# Fitting a minibinder to an ArsR family regulator

Burying a greasy side chain is usually favorable, while burying a polar group costs energy unless it finds a hydrogen-bond partner. The site considered here, on an ArsR family transcriptional regulator from Actinomycetes, poses both problems at once: leucines and other nonpolar residues lie among polar side chains and backbone groups. The binder is a 67-residue minibinder that presents two helices to this surface.

Target sequence: MRAELFHPDRGEISLNKVLHALSDPIRRDIARTLYEGGPMVCGRLSYPIAKSTLSHHLKVLRESGLMATEIRGTSRVISLRRTDIDLRFPGLLDAVQVTAPAPEAAPMAGPRREMASARG

Starting binder: SPAERAFNAFFAAVKEQYRLNKKRLSDLIQSGDKSKKTLKTMRTLRVMIAQLEKIIAKLDRKKREAQ

Predicted starting complex, target first:
């Protein structure tokens, strides 16, 4: 049995740590992806960065209280702790544009945004 | 009401965090430290300050709509 990963309880979630976690555009995009698509296997995230850099981003998100990680065999399922954040910081996710559609193409790009694949 | 007290407490916490982050940024600017680490910290603080401004604007709007 692997030791449980650290997740702050709802009442321990720090405003400054949440803002710091969302100060990086990749971490904001991961949060947005989880907001729109719900829980996903960690391995489905694909960014042009080193694996160790992605691992660090996921740790920052987890320890801030924004993201939960469940270890399932050899896979990690990640999800946004939306209810906890909304209860602690009403309106924060919207204000920092986690709830807005990803700006991956020009505003007129519509359905050809390749919505079939989850991108983390 | 309990809901109103929770909203006011959160709004106050946001304003205080805004003040603290602005002070920290100001102190770093005044230090004259141009190291790569300090410049990165300043960039992060600027993003966090902008986020706090957006949150304040949203909470102000919500407060006005409740009147």

All structures and outcomes here come from a prediction model and may not reflect real binding. Every swap is made in the binder, and each mutant is compared with the parent sequence, meaning the best design up to that point.

## 1. F10→L and N21→V

In the binder's first helix, F10 rests against the target's loop residues F89 and P90, while N21 only grazes the target's N16. The predicted effect of F10→L with N21→V is strongly detrimental, and the parent stays.

The mutant cannot be placed reliably on the target, so there are no new contacts to read. Losing an aromatic ring or a polar amide could each be responsible.

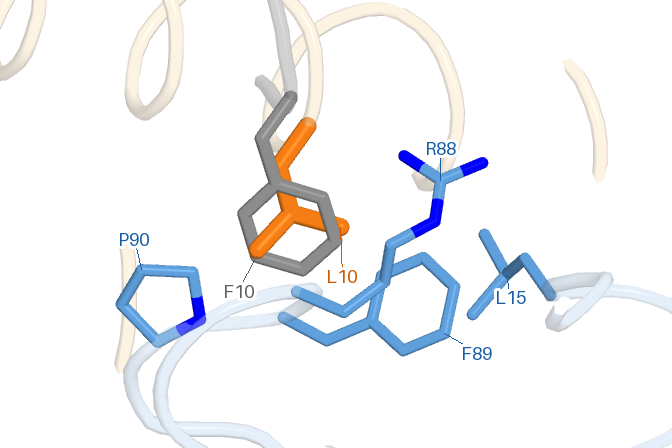
F10→L beside the target's L15, R88, F89 and P90, with the old side chain gray, the new one orange and target residues blue. These views use one predicted model apiece and draw its polar contacts as dashes; the text goes by what most predictions agree on, which may be fewer bonds.

## 2. F10→H and L52→K

F10 lies on the target's F89 and P90, and L52, in the second helix, meets the target's L19. After F10→H and L52→K, the modelled interface is plausibly far less stable, so neither swap is kept.

Again no dependable pose emerges. Both swaps bring polar groups to nonpolar partners, which may make them costly to bury.

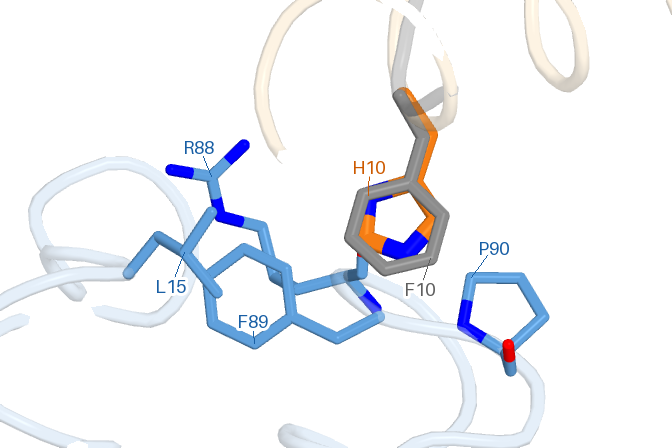
F10→H, laid onto the earlier design's pose, with the target's L15, R88, F89 and P90.

## 3. A13→I

The small A13, in the first helix, just brushes the target's L15. The A13→I mutant is predicted to bind much less tightly than the parent and is dropped.

I13 does make fuller contact with L15, so the contacts alone do not explain the loss. Perhaps a branched side chain crowds a space suited to a methyl group.

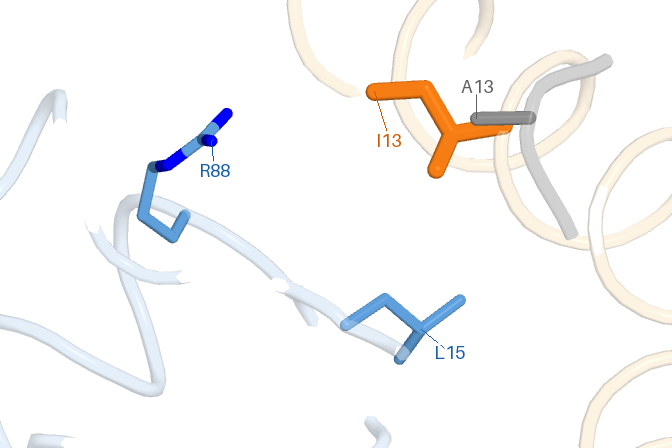
A13→I with the target's L15 and R88.

## 4. D33→S and K58→Y

D33 sits in a binder loop and has no lasting contact with the target. K58, in the second helix, lies along the target's G91, D94 and A95 and forms a salt bridge with D94. Following D33→S and K58→Y, predicted binding is enhanced, and this mutant becomes the parent.

Y58 covers the same residues without the salt bridge, and the binder's V14 now reaches the target's L15. A flat ring may cover small glycine and alanine residues better than a flexible lysine does. S33 stays clear of the target, though an indirect contribution cannot be excluded.

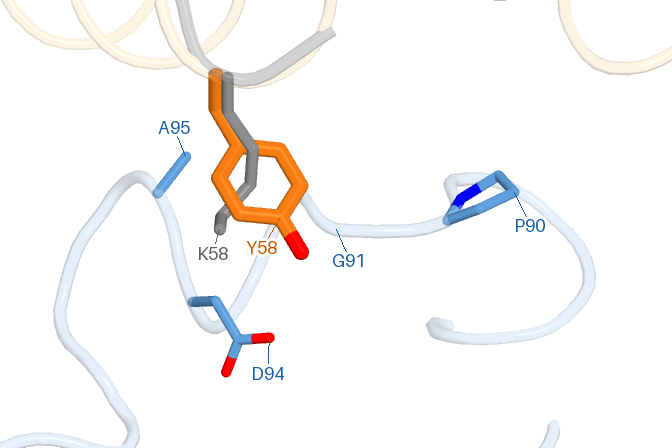
K58→Y with the target's P90, G91, D94 and A95.

## 5. M48→H and L52→F

M48, in the second helix, stretches across the target's N16, L19 and H20, and L52 also meets L19. When you put M48→H and L52→F into the binder, predicted affinity falls sharply. The parent is unchanged.

H48 hydrogen-bonds to H20 but gives up N16 and L19, while F52 still touches L19. The binder shifts, and its V14, V47 and Q51 lose the target's L15, S23 and V96, respectively. The rigid rings probably fit poorly where more pliable chains sat.

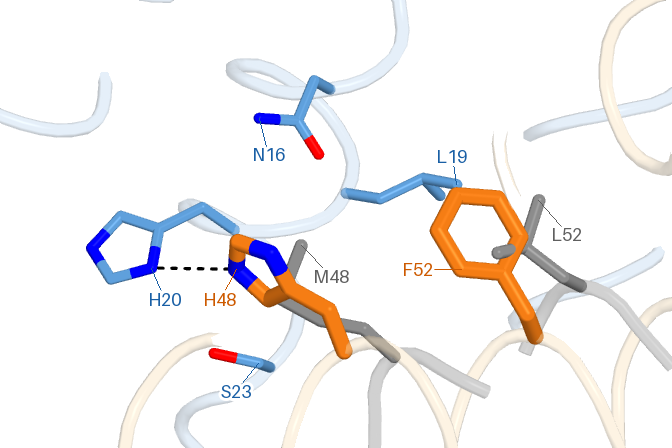
M48→H and L52→F with the target's N16, L19, H20 and S23.

## 6. F10→Y and T44→W

F10 rests on the target's F89 and P90, and T44, in the second helix, skims the target's H20 and S23. Computed binding with F10→Y and T44→W worsens, and the pair is set aside.

Y10 keeps the ring contacts and adds a hydrogen bond to the backbone of P90, whereas W44 gains no real contact for all its bulk. The binder's Q17 and N21, both hydrogen-bonded to the target's N16 in the parent, lose those bonds. That may account for the decline, but it cannot be assigned to one swap.

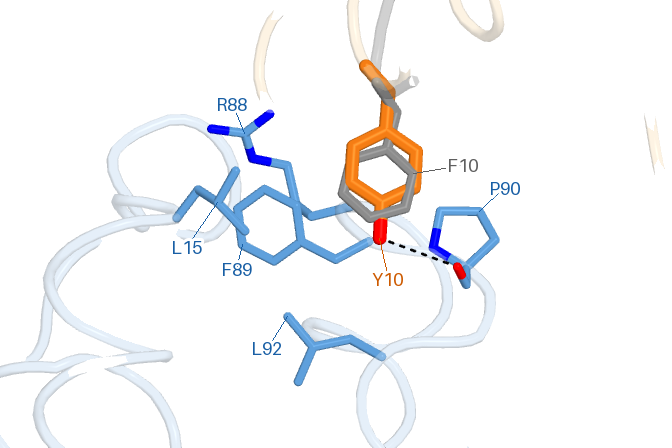
F10→Y with the target's L15, R88, F89, P90 and L92.

## 7. L52→I and L59→K

L52 contacts the target's L19, and L59, farther along the second helix, is at the fringe of the target's P90. The predicted effect of L52→I with L59→K is about neutral, so the parent stays.

I52 still meets L19, and K59 makes no regular contact. The binder's F7 picks up P90, while N21 loses its bond to the target's N16. Position 52 seems to tolerate another aliphatic residue of the same size.

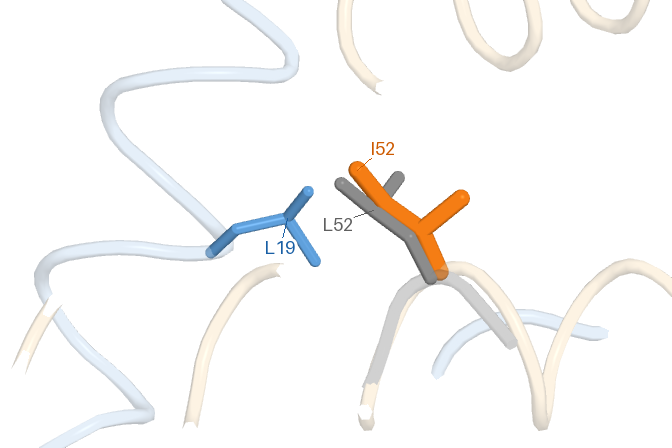
L52→I with the target's L19.

## 8. V47→I and M48→L

In the second helix, V47 sits against the target's S23, and M48 spans the target's N16, L19 and H20. After V47→I and M48→L, the modelled interface is plausibly much less stable. Neither swap goes forward.

I47 keeps S23, but L48 holds only L19, and the binder's N21 loses its bond to N16. Leucine's shorter reach is a likely cause, although the added bulk at 47 may contribute.

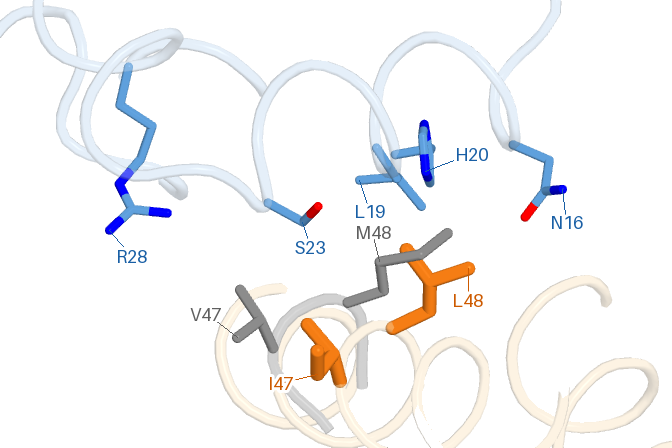
V47→I and M48→L with the target's N16, L19, H20, S23 and R28.

## 9. K36→A

K36 belongs to the second helix and has no persistent target contact. The K36→A mutant is expected to bind about as well as the parent, which is retained.

A36 is likewise away from the interface, which probably explains the indifference. The binder's V14 slips off the target's L15 at no apparent cost.

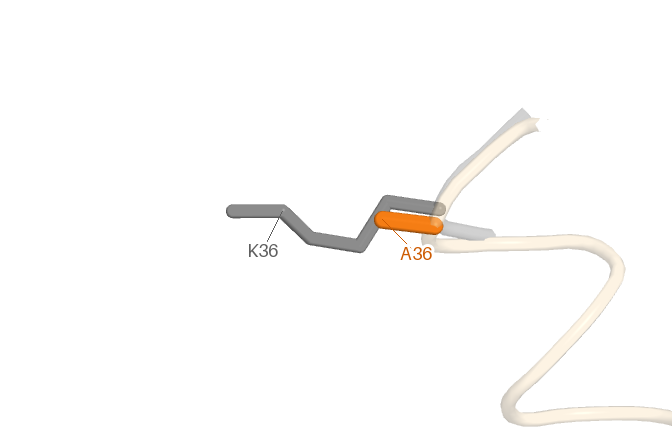
K36→A, with no target residue close enough to be drawn.

## 10. Q51→V

Q51, in the second helix, lies against the target's L19 and V96 and hydrogen-bonds to the backbone of the target's L22. Following Q51→V, predicted binding is reduced, and the swap is discarded.

V51 hardly reaches L19 or V96 and has no side-chain group for hydrogen bonding. The binder's V14 and N21 also lose their links to the target's L15 and N16. Valine matches the nonpolar surroundings but appears too short to fill them.

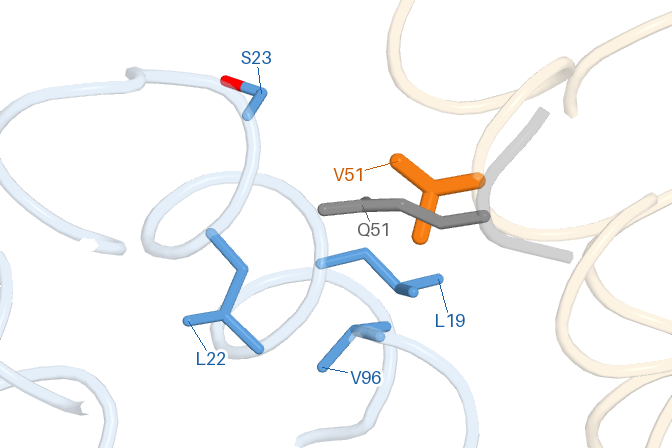
Q51→V with the target's L19, L22, S23 and V96.

## 11. V14→I and Y58→K

V14, in the first helix, touches the target's L15, and Y58 covers the target's G91, D94 and A95. When you put V14→I and Y58→K into the binder, computed affinity drops steeply. The parent stands.

I14 stays on L15. K58 touches A95 and bonds to the backbone of D94, but it neither covers G91 nor recovers its earlier salt bridge. The binder's N21 also loses its bond to the target's N16. The result fits a preference for a ring at 58, though crowding by I14 is possible too.

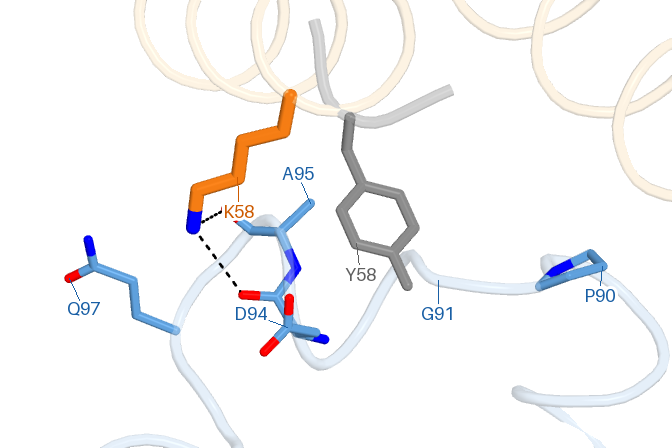
Y58→K with the target's P90, G91, D94, A95 and Q97.

## 12. V47→L

V47 sits against the small, polar S23 of the target. Predicted binding with V47→L worsens, so the parent keeps its valine.

L47 still touches S23, but the binder's Q51 loses the target's V96. A larger hydrophobic group probably gains little beside a serine and may nudge the helix away.

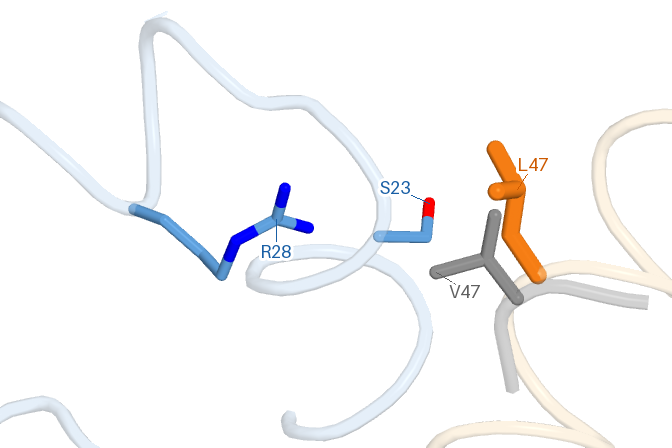
V47→L with the target's S23 and R28.

## 13. F10→L and Y58→T

F10 lies on the target's F89 and P90, and Y58 on the target's G91, D94 and A95. The modelled effect of F10→L with Y58→T is highly detrimental, and both are dropped.

L10 retains only F89, and T58 has no stable contact. The binder's A6 picks up P90, but its Q51 and I55 lose the target's V96 and L92. Removing both rings seems to loosen this whole side of the interface.

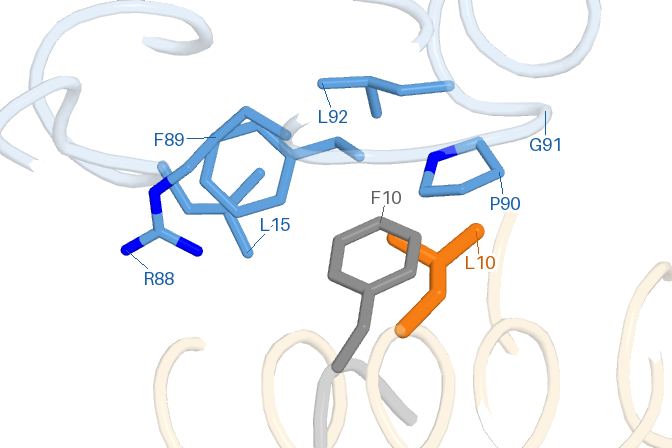
F10→L with the target's L15, R88, F89, P90, G91 and L92.

## 14. M48→L

M48 reaches across the target's N16, L19 and H20. After M48→L alone, the predicted interface is plausibly far less stable, and methionine stays.

As in mutant 8, L48 touches only L19. The binder's V14 and N21 also lose the target's L15 and N16. This swap is thus enough for a large predicted loss, probably because branched leucine cannot follow the path of methionine's long, flexible chain.

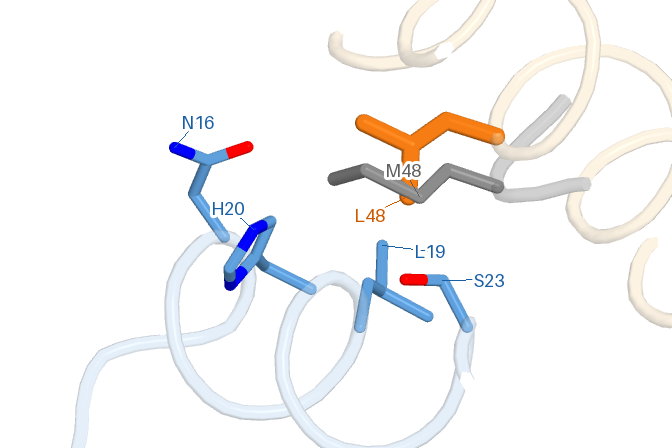
M48→L with the target's N16, L19, H20 and S23.

## 15. Q17→K and Y58→N

Q17, in the first helix, contacts the target's L15 and N16 and hydrogen-bonds to the latter. Y58 covers the target's G91, D94 and A95. The mutant carrying Q17→K and Y58→N is predicted to bind far less tightly than the parent and is not kept.

Its position on the target is too uncertain for contacts to be read. It loses both an amide partner for N16 and the broad ring at 58, and either could matter.

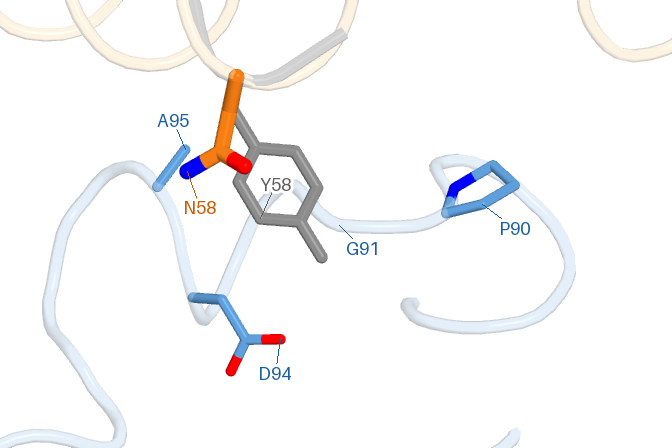
Y58→N, laid onto the earlier design's pose, with the target's P90, G91, D94 and A95.

## 16. N21→K

In the parent, N21 hydrogen-bonds to the target's N16. Following N21→K, computed binding is greatly reduced, and the asparagine remains.

K21 still bonds to N16, but the binder's Q17 no longer does. An amide can both donate and accept hydrogen bonds, whereas lysine only donates, so the longer, charged chain may upset the shared arrangement.

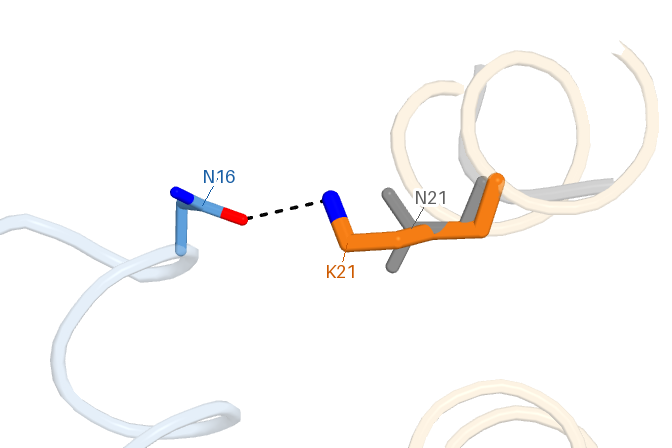
N21→K with the target's N16.

## 17. F10→Y and V47→S

F10 rests on the target's F89 and P90, and V47 on the target's S23. When you put F10→Y and V47→S into the binder, predicted affinity rises. This mutant is the new parent.

Both residues keep their contacts and add a hydrogen bond to the target's backbone, Y10 at P90 and S47 at S23. The binder's Q51 moves its backbone bond from the target's L22 to L19, and V14 leaves the target's L15. The new hydroxyls plausibly explain the gain, but neither is tested alone. Since Y10 makes the same bond in mutant 6, the decline there may stem from W44.

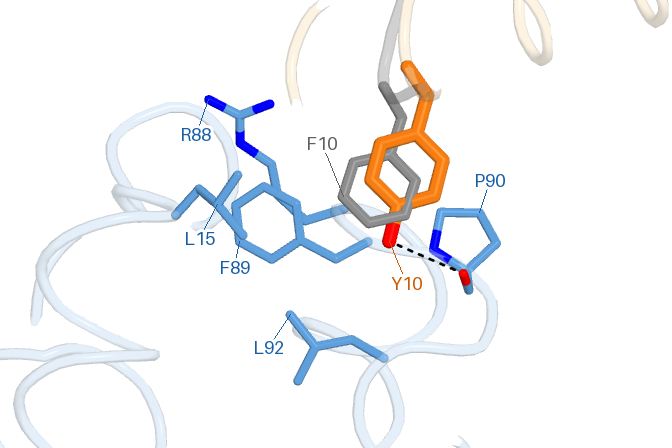
F10→Y with the target's L15, R88, F89, P90 and L92.

## 18. Q51→L

Q51 now sits among the target's L19, L22 and V96, with a hydrogen bond to the backbone of L19. Modelled binding with Q51→L improves, and the mutant becomes the parent.

L51 gives up the hydrogen bond but touches the same nonpolar residues, and the binder's Y58 settles more firmly against the target's D94. Leucine probably supplies the reach that valine lacks without the cost of burying an amide.

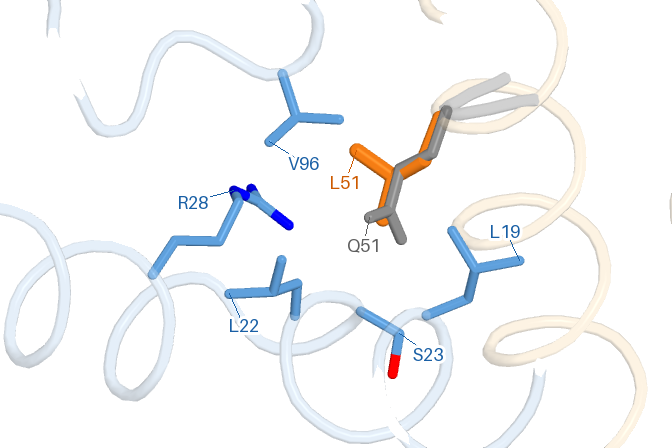
Q51→L with the target's L19, L22, S23, R28 and V96.

## 19. R24→Q and L51→G

R24, in the first helix, has no sustained target contact, while L51 nestles among the target's L19, L22 and V96. The predicted effect of R24→Q with L51→G is severely detrimental, so the parent stays.

Q24 is also clear of the target. G51 only grazes the target's A95 and V96, and the binder's S47 loses its bond to the target's S23. Glycine likely leaves a cavity and weakens the helix, although a contribution from R24→Q cannot be ruled out.

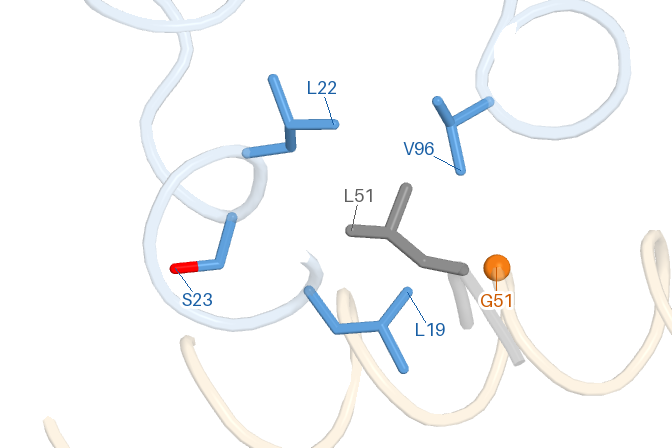
L51→G with the target's L19, L22, S23 and V96.

## The resulting design

The best design overall is mutant 18, which carries F10→Y, D33→S, V47→S, Q51→L and K58→Y. It is predicted to bind far better than the starting binder, and its interface is modelled with confidence.

Final binder: SPAERAFNAYFAAVKEQYRLNKKRLSDLIQSGSKSKKTLKTMRTLRSMIALLEKIIAYLDRKKREAQ

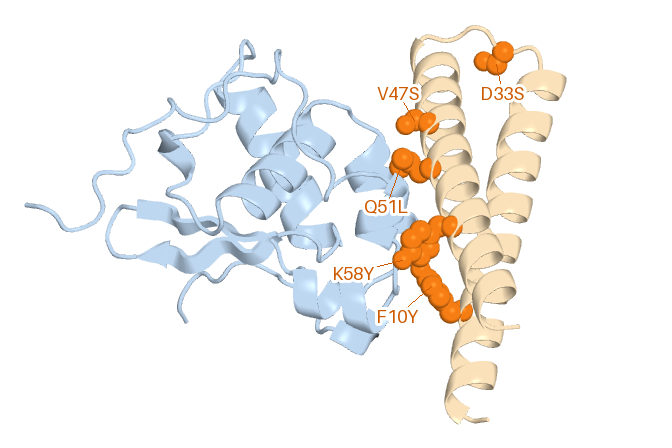
The whole final complex, with the target pale blue, the binder pale orange and the side chains that differ from the start shown as orange spheres.

## What this target wants from a binder

The predictions favor a nonpolar center supplied by the binder's second helix. Leucine at 51 reaches the target's L19, L22 and V96, and methionine at 48 spans the target's N16, L19 and H20. Leucine or isoleucine at 52 meets L19, while I55, never varied here, contacts the target's L92, A95 and V96.

Beside this center, the favored design has aromatic rings at binder positions 10 and 58, with Y10 on the target's F89 and P90 and Y58 over the target's G91, D94 and A95. Neutral polar groups complete the interface: the binder's Q17 and N21 pair with the target's N16, and its S47 bonds to the backbone of the target's S23. The support for Y10, S47 and Y58 comes from paired swaps, so their individual shares are uncertain.

In the binder, the predictions argue against added bulk at 13 or 47, a short side chain at 51, leucine at 48 and lysine at 21. Mutants that remove the ring at 58, or put leucine or histidine at 10, also fare badly, though always alongside another swap. Overall, the predictions favor side chains whose length and shape fit the site, even at the price of a salt bridge or hydrogen bond.